Antibody Fv variants against a bacterial SUI1 domain-containing protein

The target was a bacterial SUI1 domain-containing protein, and the binder was an antibody Fv directed at a site made of strands and adjoining loops. Every structure and every effect on binding described here was computed, and none was measured.

Target sequence: MKNNDWKERLNVVYSTNPNYSYEKEDDEEQASLEPSQQKLRVQLDRKNRGGKVVTLITGFIGTENDLKELGKLLKSKCGVGGSAKDGEIIVQGDFKQKVLELLKKEGYTQTKPVG

Starting Fv: VH: EVQLVESGGGLVQPGGSLRLSCAASGFTFSDFDMNWVRQAPGKGLEWVGEIEDKIFESTTHYAESVKGRFTISRDDSKNSLYLQMNSLKTEDTAVYYCARDGGYKAGLSPEDYTKFPWGQGTTVTVSS VL: DIVMTQTPLSLSVTPGQPASISCKSSQSLADSDGDYYLNWVLQKPGQSPQRLIYEASKRVSGVPDRFSGSGSGTDFTLKISRVEAEDVGVYYCMQIKTLITFGQGTKLEIK

Modelled complex:
């Protein structure tokens, strides 16, 4: 996914207080939260074009490597392409329901659908 | 600011070949479908073809009028879109525009993801 | 292929008067969410095309509110409530449901 505007909106929703940010490790953004502590959101995103839809997963807090591993799992289980970067995972196609089920199975118990 | 700059147009004889380029900046190029649209002198807009973004594996689609003769490609590391035109005909004479599709809604304002930016065009003349 | 038919192909309008352009598609342009894969594009003299309206009725950022789009299914309309000199150019409807196709264009002139 692209642009700082989306991250600013997510940061506003995510932000708790200034003191929390002082506990972050500087080299890897943050250590990954346990799956049960992640507040993932799953939604469809369309390019406003016929047949062009993706499943977007947002809200991951952790290392880039852990995000990529989760992205790999989701892409593999759905049998499609996608990407994982900057706290977001994209899975090609309409896999919203399947991704919700997969995330719950993997211990992401605070995962919720958007829209 | 989104910018699209076409180049490579020129005069070519029927049956010849020409390669157009479109240099993109101001957005994450690999996240967007790209299009070629042409306009013959004094005529309306005609879609030539598309190449999909990286998520959709850069799959291409073409108008029937150019299928088999034109090839669209992209190089995401260079933010560049290409149109290889072979077996050119006089009816291929046109201004060729590259155009970016709308983006994914997440992370963009509605107006931003619904923009469909166009380049300034490059002129191809096919004549003997 | 989805065929797009525009009427009229030419308009001559006195400044300050309204203008209306019709576009009909050979197939429904509805999406699964009840929106429409229909855009309006303007090409001003000597300029590249630019999108004015997306999803049949929504203005792109920066487009004046005198432009409005409406319609559903296969029948769509672009209206300009009060034509200004800067509105001259060729207006195209563009469908993006299955590939992309354009209407023939409607040339708007000031008389």
């Amino acid at each position: 996914m692209k642009n700082n505007d989306w991250k600013e909106r997510l940061n506003v929703v995510y932000s708790t207080n200034p003191n929390y940010s002082y506990e972050k490790e500087d080299d890897e953004e943050q250590a990954s939260l346990e799956p049960s502590q992640q507040k993932l959101r799953v939604q469809l995103d369309r390019k406003n074009r016929g047949g062009k839809v993706v499943t977007l997963i947002t809200g991951f807090i952790g290392t880039e490597n852990d995000l990529k591993e989760l992205g790999k799992l989701l892409k593999s289980k759905c049998g499609v392409g996608g990407s994982a970067k900057d706290g977001e995972i994209i899975v090609q196609g309409d896999f919203k329901q399947k991704v919700l089920e997969l995330l719950k199975k993997e211990g992401y118990t605070q995962t919720k659908p958007v829209g | 600011e989104v910018q699209l700059v076409e180049s490579g147009g020129g005069l070519v004889q029927p049956g010849g070949s020409l390669r157009l380029s479109c240099a993109a900046s101001g957005f994450t190029f690999s996240d967007f479908d790209m299009n070629w649209v042409r306009q013959a002198p004094g005529k309306g807009l005609e879609w030539v073809g598309e190449i999909e973004d990286k998520i959709f594996e850069s799959t291409t689609h073409y108008a029937e009028s150019v299928k088999g003769r034109f090839t669209i490609s992209r190089d995401d590391s260079k933010n560049s879109l290409y149109l290889q035109m072979n077996s050119l005909k006089t009816e291929d004479t046109a201004v060729y525009y590259c155009a970016r599709d709308g983006g994914y809604k997440a992370g963009l304002s509605p107006e931003d993801y619904t923009k469909f930016p166009w380049g300034q065009g490059t002129t191809v003349t096919v004549s003997s | 292929d989805i065929v797009m038919t525009q009427t009229p192909l030419s308009l001559s309008v006195t400044p300050g008067q309204p203008a209306s352009i019709s576009c009909k598609s050979s197939q429904s342009l509805a999406d699964s969410d009840g929106d429409y894969y229909l855009n309006w594009v303007l090409q001003k003299p000597g300029q590249s095309p630019q999108r004015l309206i997306y999803e049949a009725s929504k203005r792109v950022s920066g487009v004046p509110d005198r432009f409005s789009g409406s319609g559903s299914g296969t029948d769509f309309t672009l209206k300009i409530s009060r034509v200004e000199a800067e509105d001259v150019g060729v207006y195209y409807c563009m469908q993006i449901k299955t590939l992309i196709t354009f209407g023939q264009g409607t040339k708007l002139e000031i008389k």

The site included target Asp45, Arg46, Val54, Gly82, Glu88, Ile90 and Gln92 in the strands, and a basic loop carrying Lys47, Asn48, Arg49, Gly50 and Lys52. Binder residues are marked VH or VL and numbered sequentially along each chain. Each mutant was made from and compared with the baseline, the best design up to that point.

When VH Phe56Met was made in CDR-H2, predicted binding went down. The phenylalanine had rested against target Lys52, Val54 and Gln92, whereas the mutant could not be placed reliably. A flexible methionine probably covered this patch less well than a broad, rigid ring. Phenylalanine was kept.

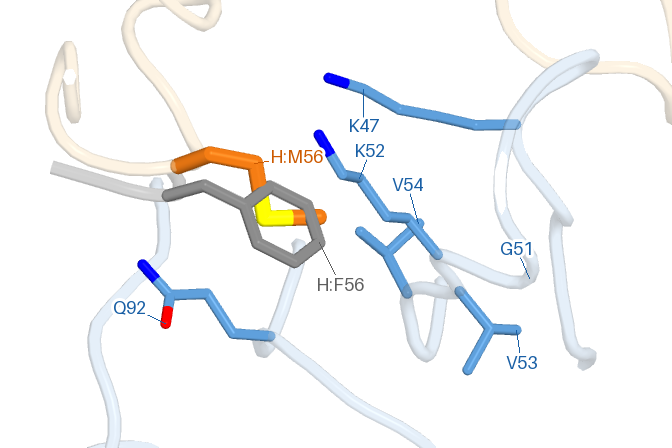
VH Phe56Met is shown near target Lys52, Val54 and Gln92, with the old side chain gray, the new one orange and the target residues blue. The close-ups each come from a single predicted structure, whose polar contacts are dashed; the text follows the consensus of the predictions, so the two can differ.

With VH Glu50Asp in CDR-H2, modelled binding was about the same as for the baseline. Glutamate had formed salt bridges with target Arg49 and Lys52, and the shorter aspartate reached only Arg49. Elsewhere VH Tyr113 came to lie against target Asn48, which may have offset the loss. The substitution was not carried forward.

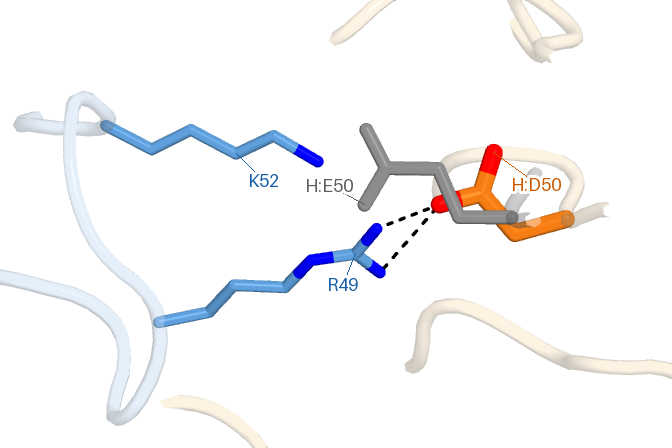
VH Glu50Asp is shown with target Arg49 and Lys52.

With VH Ser109Pro in CDR-H3, the predicted association seemed to hold. Neither residue made a lasting contact with the target. Proline restricts the backbone, and the loop apparently accepted that restriction without profiting from it. The baseline was unchanged.

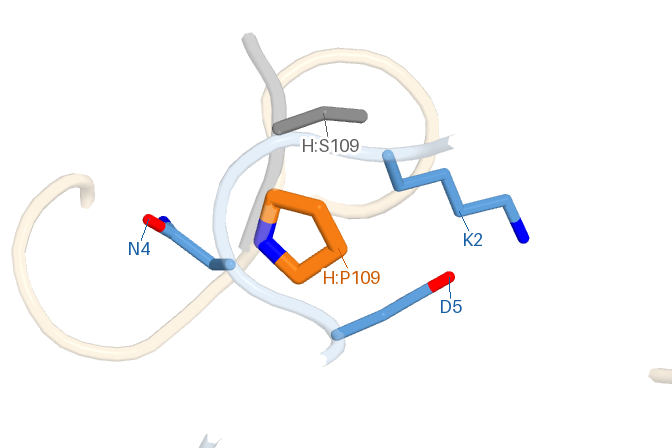
VH Ser109Pro is shown with target Lys2, Asn4 and Asp5, the old binder overlaid on the new pose.

Making VH Tyr104Gly/VL Leu99Asn lowered predicted binding. The CDR-H3 tyrosine had lain against target Asp45, Lys47 and Val54, while the CDR-L3 leucine only grazed target Arg49. The mutant gave no dependable model of the complex. Removal of the ring was the likelier cause, although the two effects were not separated, and neither substitution was kept.

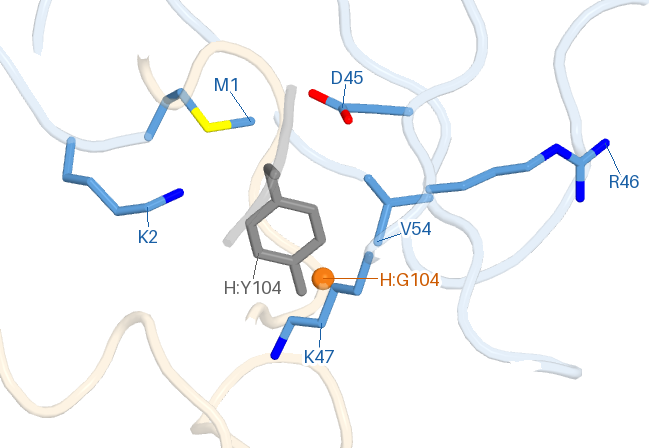
VH Tyr104Gly is overlaid on the earlier pose, with target Asp45, Arg46, Lys47 and Val54.

With VH Asp53Gly/VL Glu55Asp in place, computed binding was weaker than for the baseline. VH Asp53 in CDR-H2 had formed a salt bridge with target Lys47, and VL Glu55 in CDR-L2 had only brushed target Asn48. The mutant's placement was uncertain. Glycine cannot supply the missing charge and also loosens the backbone, so it plausibly contributed to the decline. The pair was dropped.

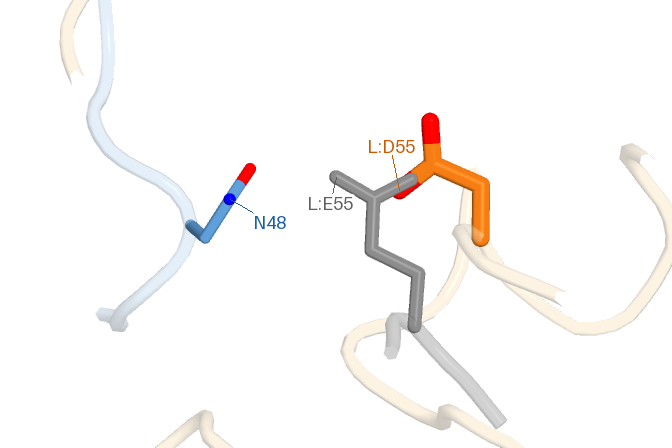
VL Glu55Asp is shown with target Asn48.

With VH Phe32Tyr/VH Lys105Val, the modelled association seemed to deteriorate. The CDR-H1 phenylalanine had made marginal contact with target Lys47, and the CDR-H3 lysine had hydrogen-bonded through its backbone to target Asp45. No clear binding geometry emerged afterwards. A branched valine might have disturbed that backbone, or the added hydroxyl might have unsettled CDR-H1. Both original residues stayed.

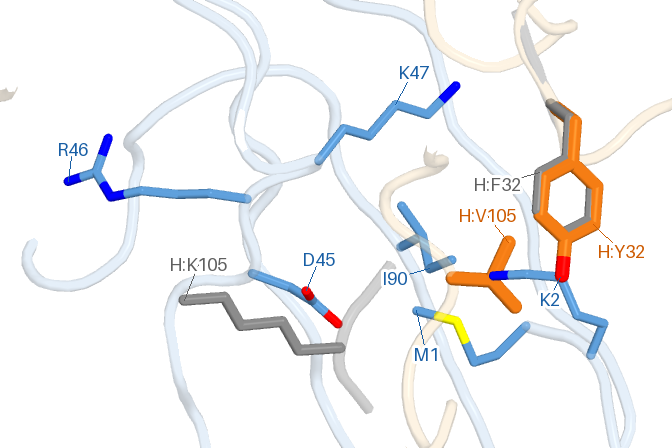
VH Phe32Tyr/VH Lys105Val is overlaid on the earlier pose, with target Asp45, Arg46, Lys47 and Ile90.

When VH Phe32Glu was made alone, predicted binding fell. Phenylalanine had scarcely met target Lys47, and the mutant could not be positioned with confidence, so direct contacts explained little. An acid near a lysine can look attractive, but the ring may have been supporting CDR-H1, where neighbouring VH Asp33 paired with target Lys47 and Lys52. The substitution was set aside.

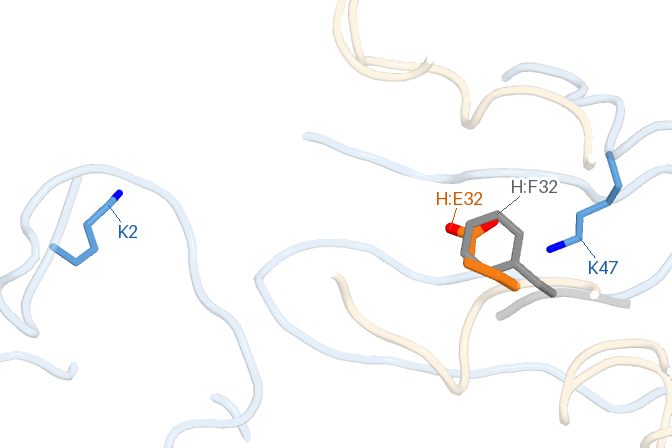
VH Phe32Glu is shown with target Lys2 and Lys47.

With VH Glu52Asp in CDR-H2, expected binding was about level with the baseline. Glutamate had both leaned against target Lys52 and formed a salt bridge with it, and aspartate kept only the bridge. This suggested that charge mattered more here than side-chain length. The baseline retained glutamate.

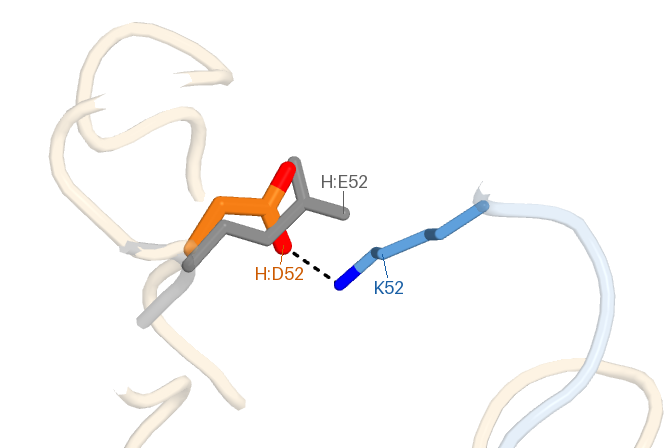
VH Glu52Asp is shown with target Lys52.

With VH Lys105Val/VL Ile96Ala, the computed association appeared to worsen. VH Lys105 had offered its backbone to target Asp45, while VL Ile96 in CDR-L3 had pressed against target Arg49 and shared a main-chain hydrogen bond with Gly50. The new contacts could not be assigned reliably. Alanine would give the arginine less nonpolar surface to rest on, but the valine could also have been responsible. Neither was adopted.

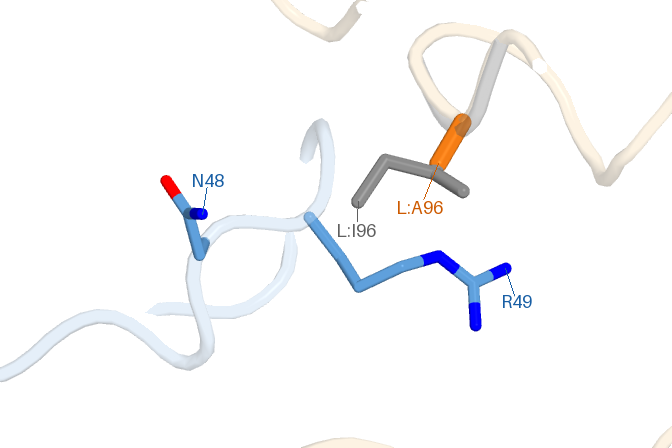
VL Ile96Ala is overlaid on the earlier pose, with target Asn48 and Arg49.

Introducing VH Glu52Gln/VH Lys105Gly sent predicted binding down. The original residues had provided a salt bridge to target Lys52 and a backbone hydrogen bond to target Asp45, and the mutant had no well-defined position. Glutamine removed the charge that the tolerated aspartate had preserved, while glycine may have made CDR-H3 too mobile. Either could account for the result, and the baseline stood.

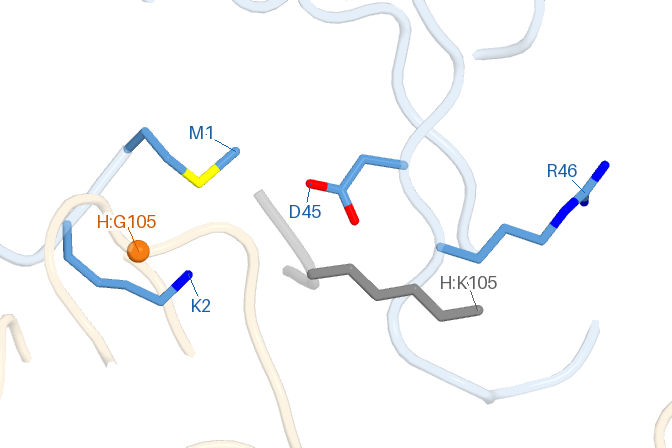
VH Lys105Gly is overlaid on the earlier pose, with target Asp45 and Arg46.

With VH Tyr104Lys in place, modelled binding was weaker than for the baseline. Tyrosine had covered target Asp45, Lys47 and Val54, whereas lysine yielded no trustworthy complex. This single substitution showed that the position mattered in its own right. Lysine lacks a flat packing surface, and its charge probably sat poorly beside target Arg46 and Lys47. Tyrosine was retained.

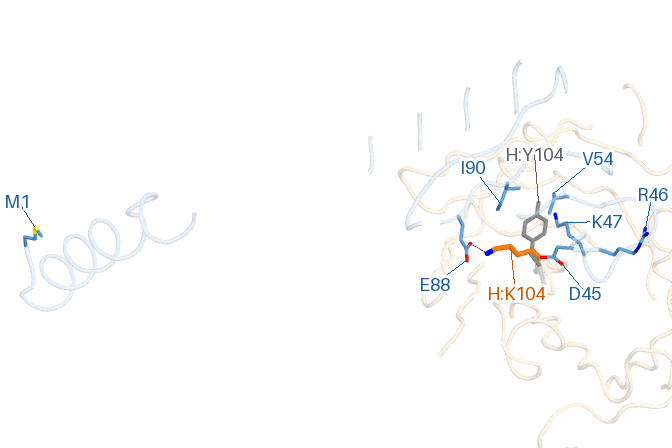
VH Tyr104Lys is shown with target Asp45, Arg46, Lys47, Val54 and Ile90.

With VH Leu108Ser in CDR-H3, the predicted association seemed to improve greatly. Neither side chain touched the target consistently, but contacts shifted elsewhere. VH Lys105 gained a main-chain hydrogen bond with the backbone of target Arg46, the VH Gly107 backbone bonded to target Asp45, and VH Ile55 reached target Ser83. In exchange, VH Tyr104 no longer rested on target Asp45, VH Ala106 left target Leu56, and VL Ser32 lost its hydrogen bond to target Arg46. The effect was probably indirect, with a small polar residue letting CDR-H3 align its backbone better along the target strand. This mutant became the baseline.

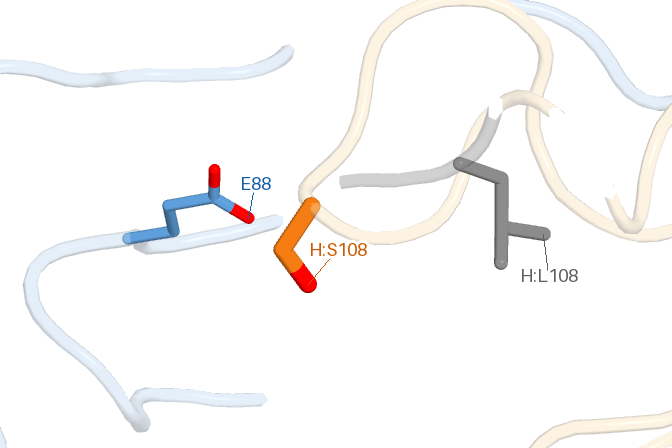
VH Leu108Ser is shown with target Glu88, the old binder overlaid on the new pose.

When VH Tyr104Phe/VH Ala106Ser was made in CDR-H3, predicted binding stayed about where it was. Phenylalanine kept the ring's contacts with target Arg46, Lys47 and Val54 and added Asp45 and Ile90. Serine preserved alanine's backbone bond to target Asp45 but not its packing there. Target Arg46 gained a hydrogen bond from VH Tyr113 and a salt bridge from VL Glu55, while VH Gly107 lost its bond to target Asp45. The tyrosine hydroxyl thus looked dispensable, at least in this pairing. The pair was not carried forward.

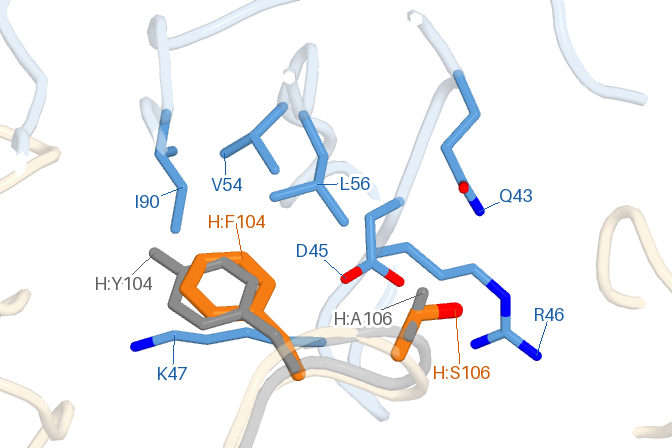
VH Tyr104Phe/VH Ala106Ser is shown with target Asp45, Arg46, Lys47, Val54 and Ile90.

With VH Ile55Ser/VL Asp31Lys in place, computed binding was far weaker than for the baseline. The CDR-H2 isoleucine had sat against target Gly82, Ser83, Ile90 and Gln92, with a backbone hydrogen bond to Gln92. The CDR-L1 aspartate had been just within reach of target Arg46. No convincing arrangement was found for the mutant. Serine probably left the packing patch underfilled, and lysine may have repelled the arginine, though their shares were unknown. Both were discarded.

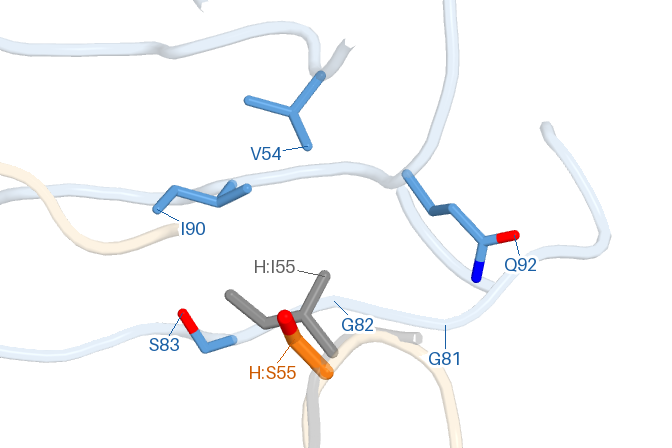
VH Ile55Ser is overlaid on the earlier pose, with target Gly82, Ser83, Ile90 and Gln92.

With VH Ile55Val/VL Asp33Glu, the modelled association seemed to improve. Valine gave up target Ser83 but still met Gly82, Ile90 and Gln92 and kept the backbone bond to Gln92. In CDR-L1, glutamate maintained the salt bridge with target Arg46. Relative to the baseline, backbone hydrogen bonds were gained from VH Asp31 to target Lys47 and from VH Ser108 to target Glu88. A smaller branched residue and a longer acid may have let the Fv seat more comfortably, but neither could be credited alone. Both entered the baseline.

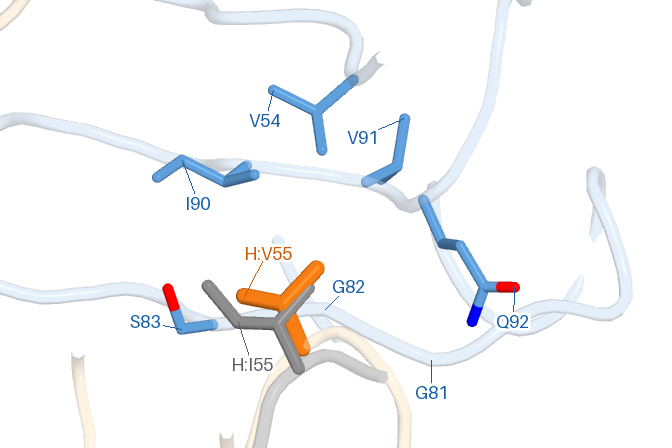
VH Ile55Val is shown with target Gly82, Ser83, Ile90 and Gln92.

When VH Val55His/VH Tyr104Asp was made, predicted binding dropped sharply. Valine had fitted against target Gly82, Ile90 and Gln92, and tyrosine had spanned target Asp45, Arg46, Lys47, Val54 and Ile90. The mutant's orientation was unresolved. Histidine was perhaps too bulky and polar, while aspartate would put a negative charge beside target Asp45 and leave nonpolar surface uncovered. Neither substitution was kept.

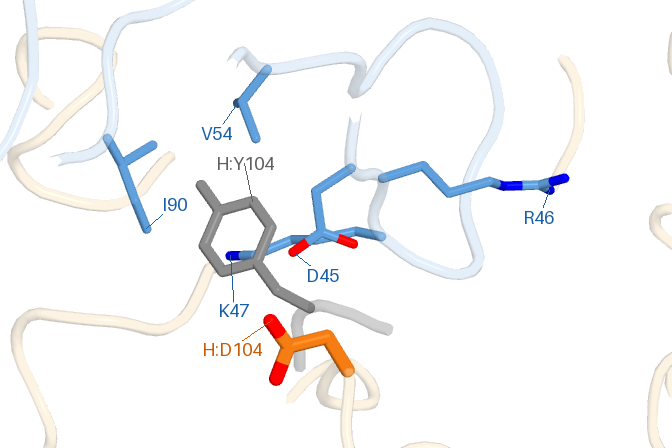
VH Tyr104Asp is overlaid on the earlier pose, with target Asp45, Arg46, Lys47, Val54 and Ile90.

The best design of the series was VH Ile55Val/VH Leu108Ser/VL Asp33Glu. It ranked far above the starting Fv in predicted binding, and its interface was modelled with confidence.

Final Fv: VH: EVQLVESGGGLVQPGGSLRLSCAASGFTFSDFDMNWVRQAPGKGLEWVGEIEDKVFESTTHYAESVKGRFTISRDDSKNSLYLQMNSLKTEDTAVYYCARDGGYKAGSSPEDYTKFPWGQGTTVTVSS VL: DIVMTQTPLSLSVTPGQPASISCKSSQSLADSEGDYYLNWVLQKPGQSPQRLIYEASKRVSGVPDRFSGSGSGTDFTLKISRVEAEDVGVYYCMQIKTLITFGQGTKLEIK

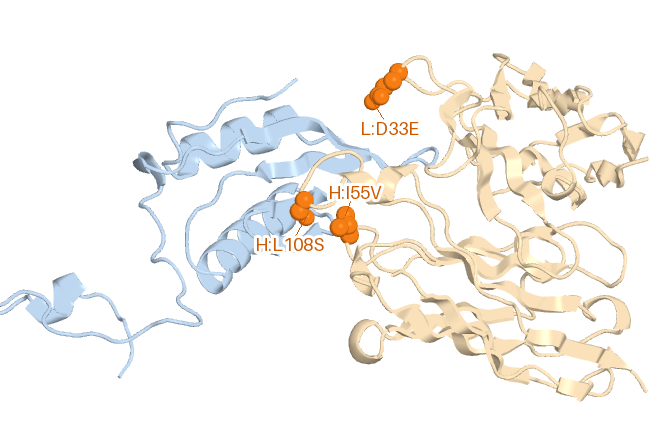
The whole final complex is shown with the target pale blue, the binder pale orange and the side chains that differ from the start as orange spheres.

Overall, the predictions favored acidic side chains around the target's basic residues. VH Asp33 and VH Asp53 paired with target Lys47, VH Glu50 and VH Asp101 with target Arg49, and VH Asp33, Glu50 and Glu52 with target Lys52. VL Asp31 and VL Glu33 engaged target Arg46. Aspartate was tolerated at either VH 50 or VH 52, whereas every mutant that removed one of these charges ranked lower, always alongside a second substitution.

For packing, the predictions favored aromatic rings at VH 56 and VH 104, both meeting target Val54, and a branched aliphatic residue at VH 55 against target Ile90. VL Tyr37, Ile96 and Ile100 supported target Arg49. CDR-H3 bonded to target Asp45 and Arg46 through its backbone, and fared much better with serine than leucine at VH 108. The changes they argued against were loss of the ring at VH 32, 56 or 104 and, on the less certain evidence of paired substitutions, a polar residue at VH 55, a positive charge at VL 31, alanine at VL 96, and valine or glycine at VH 105.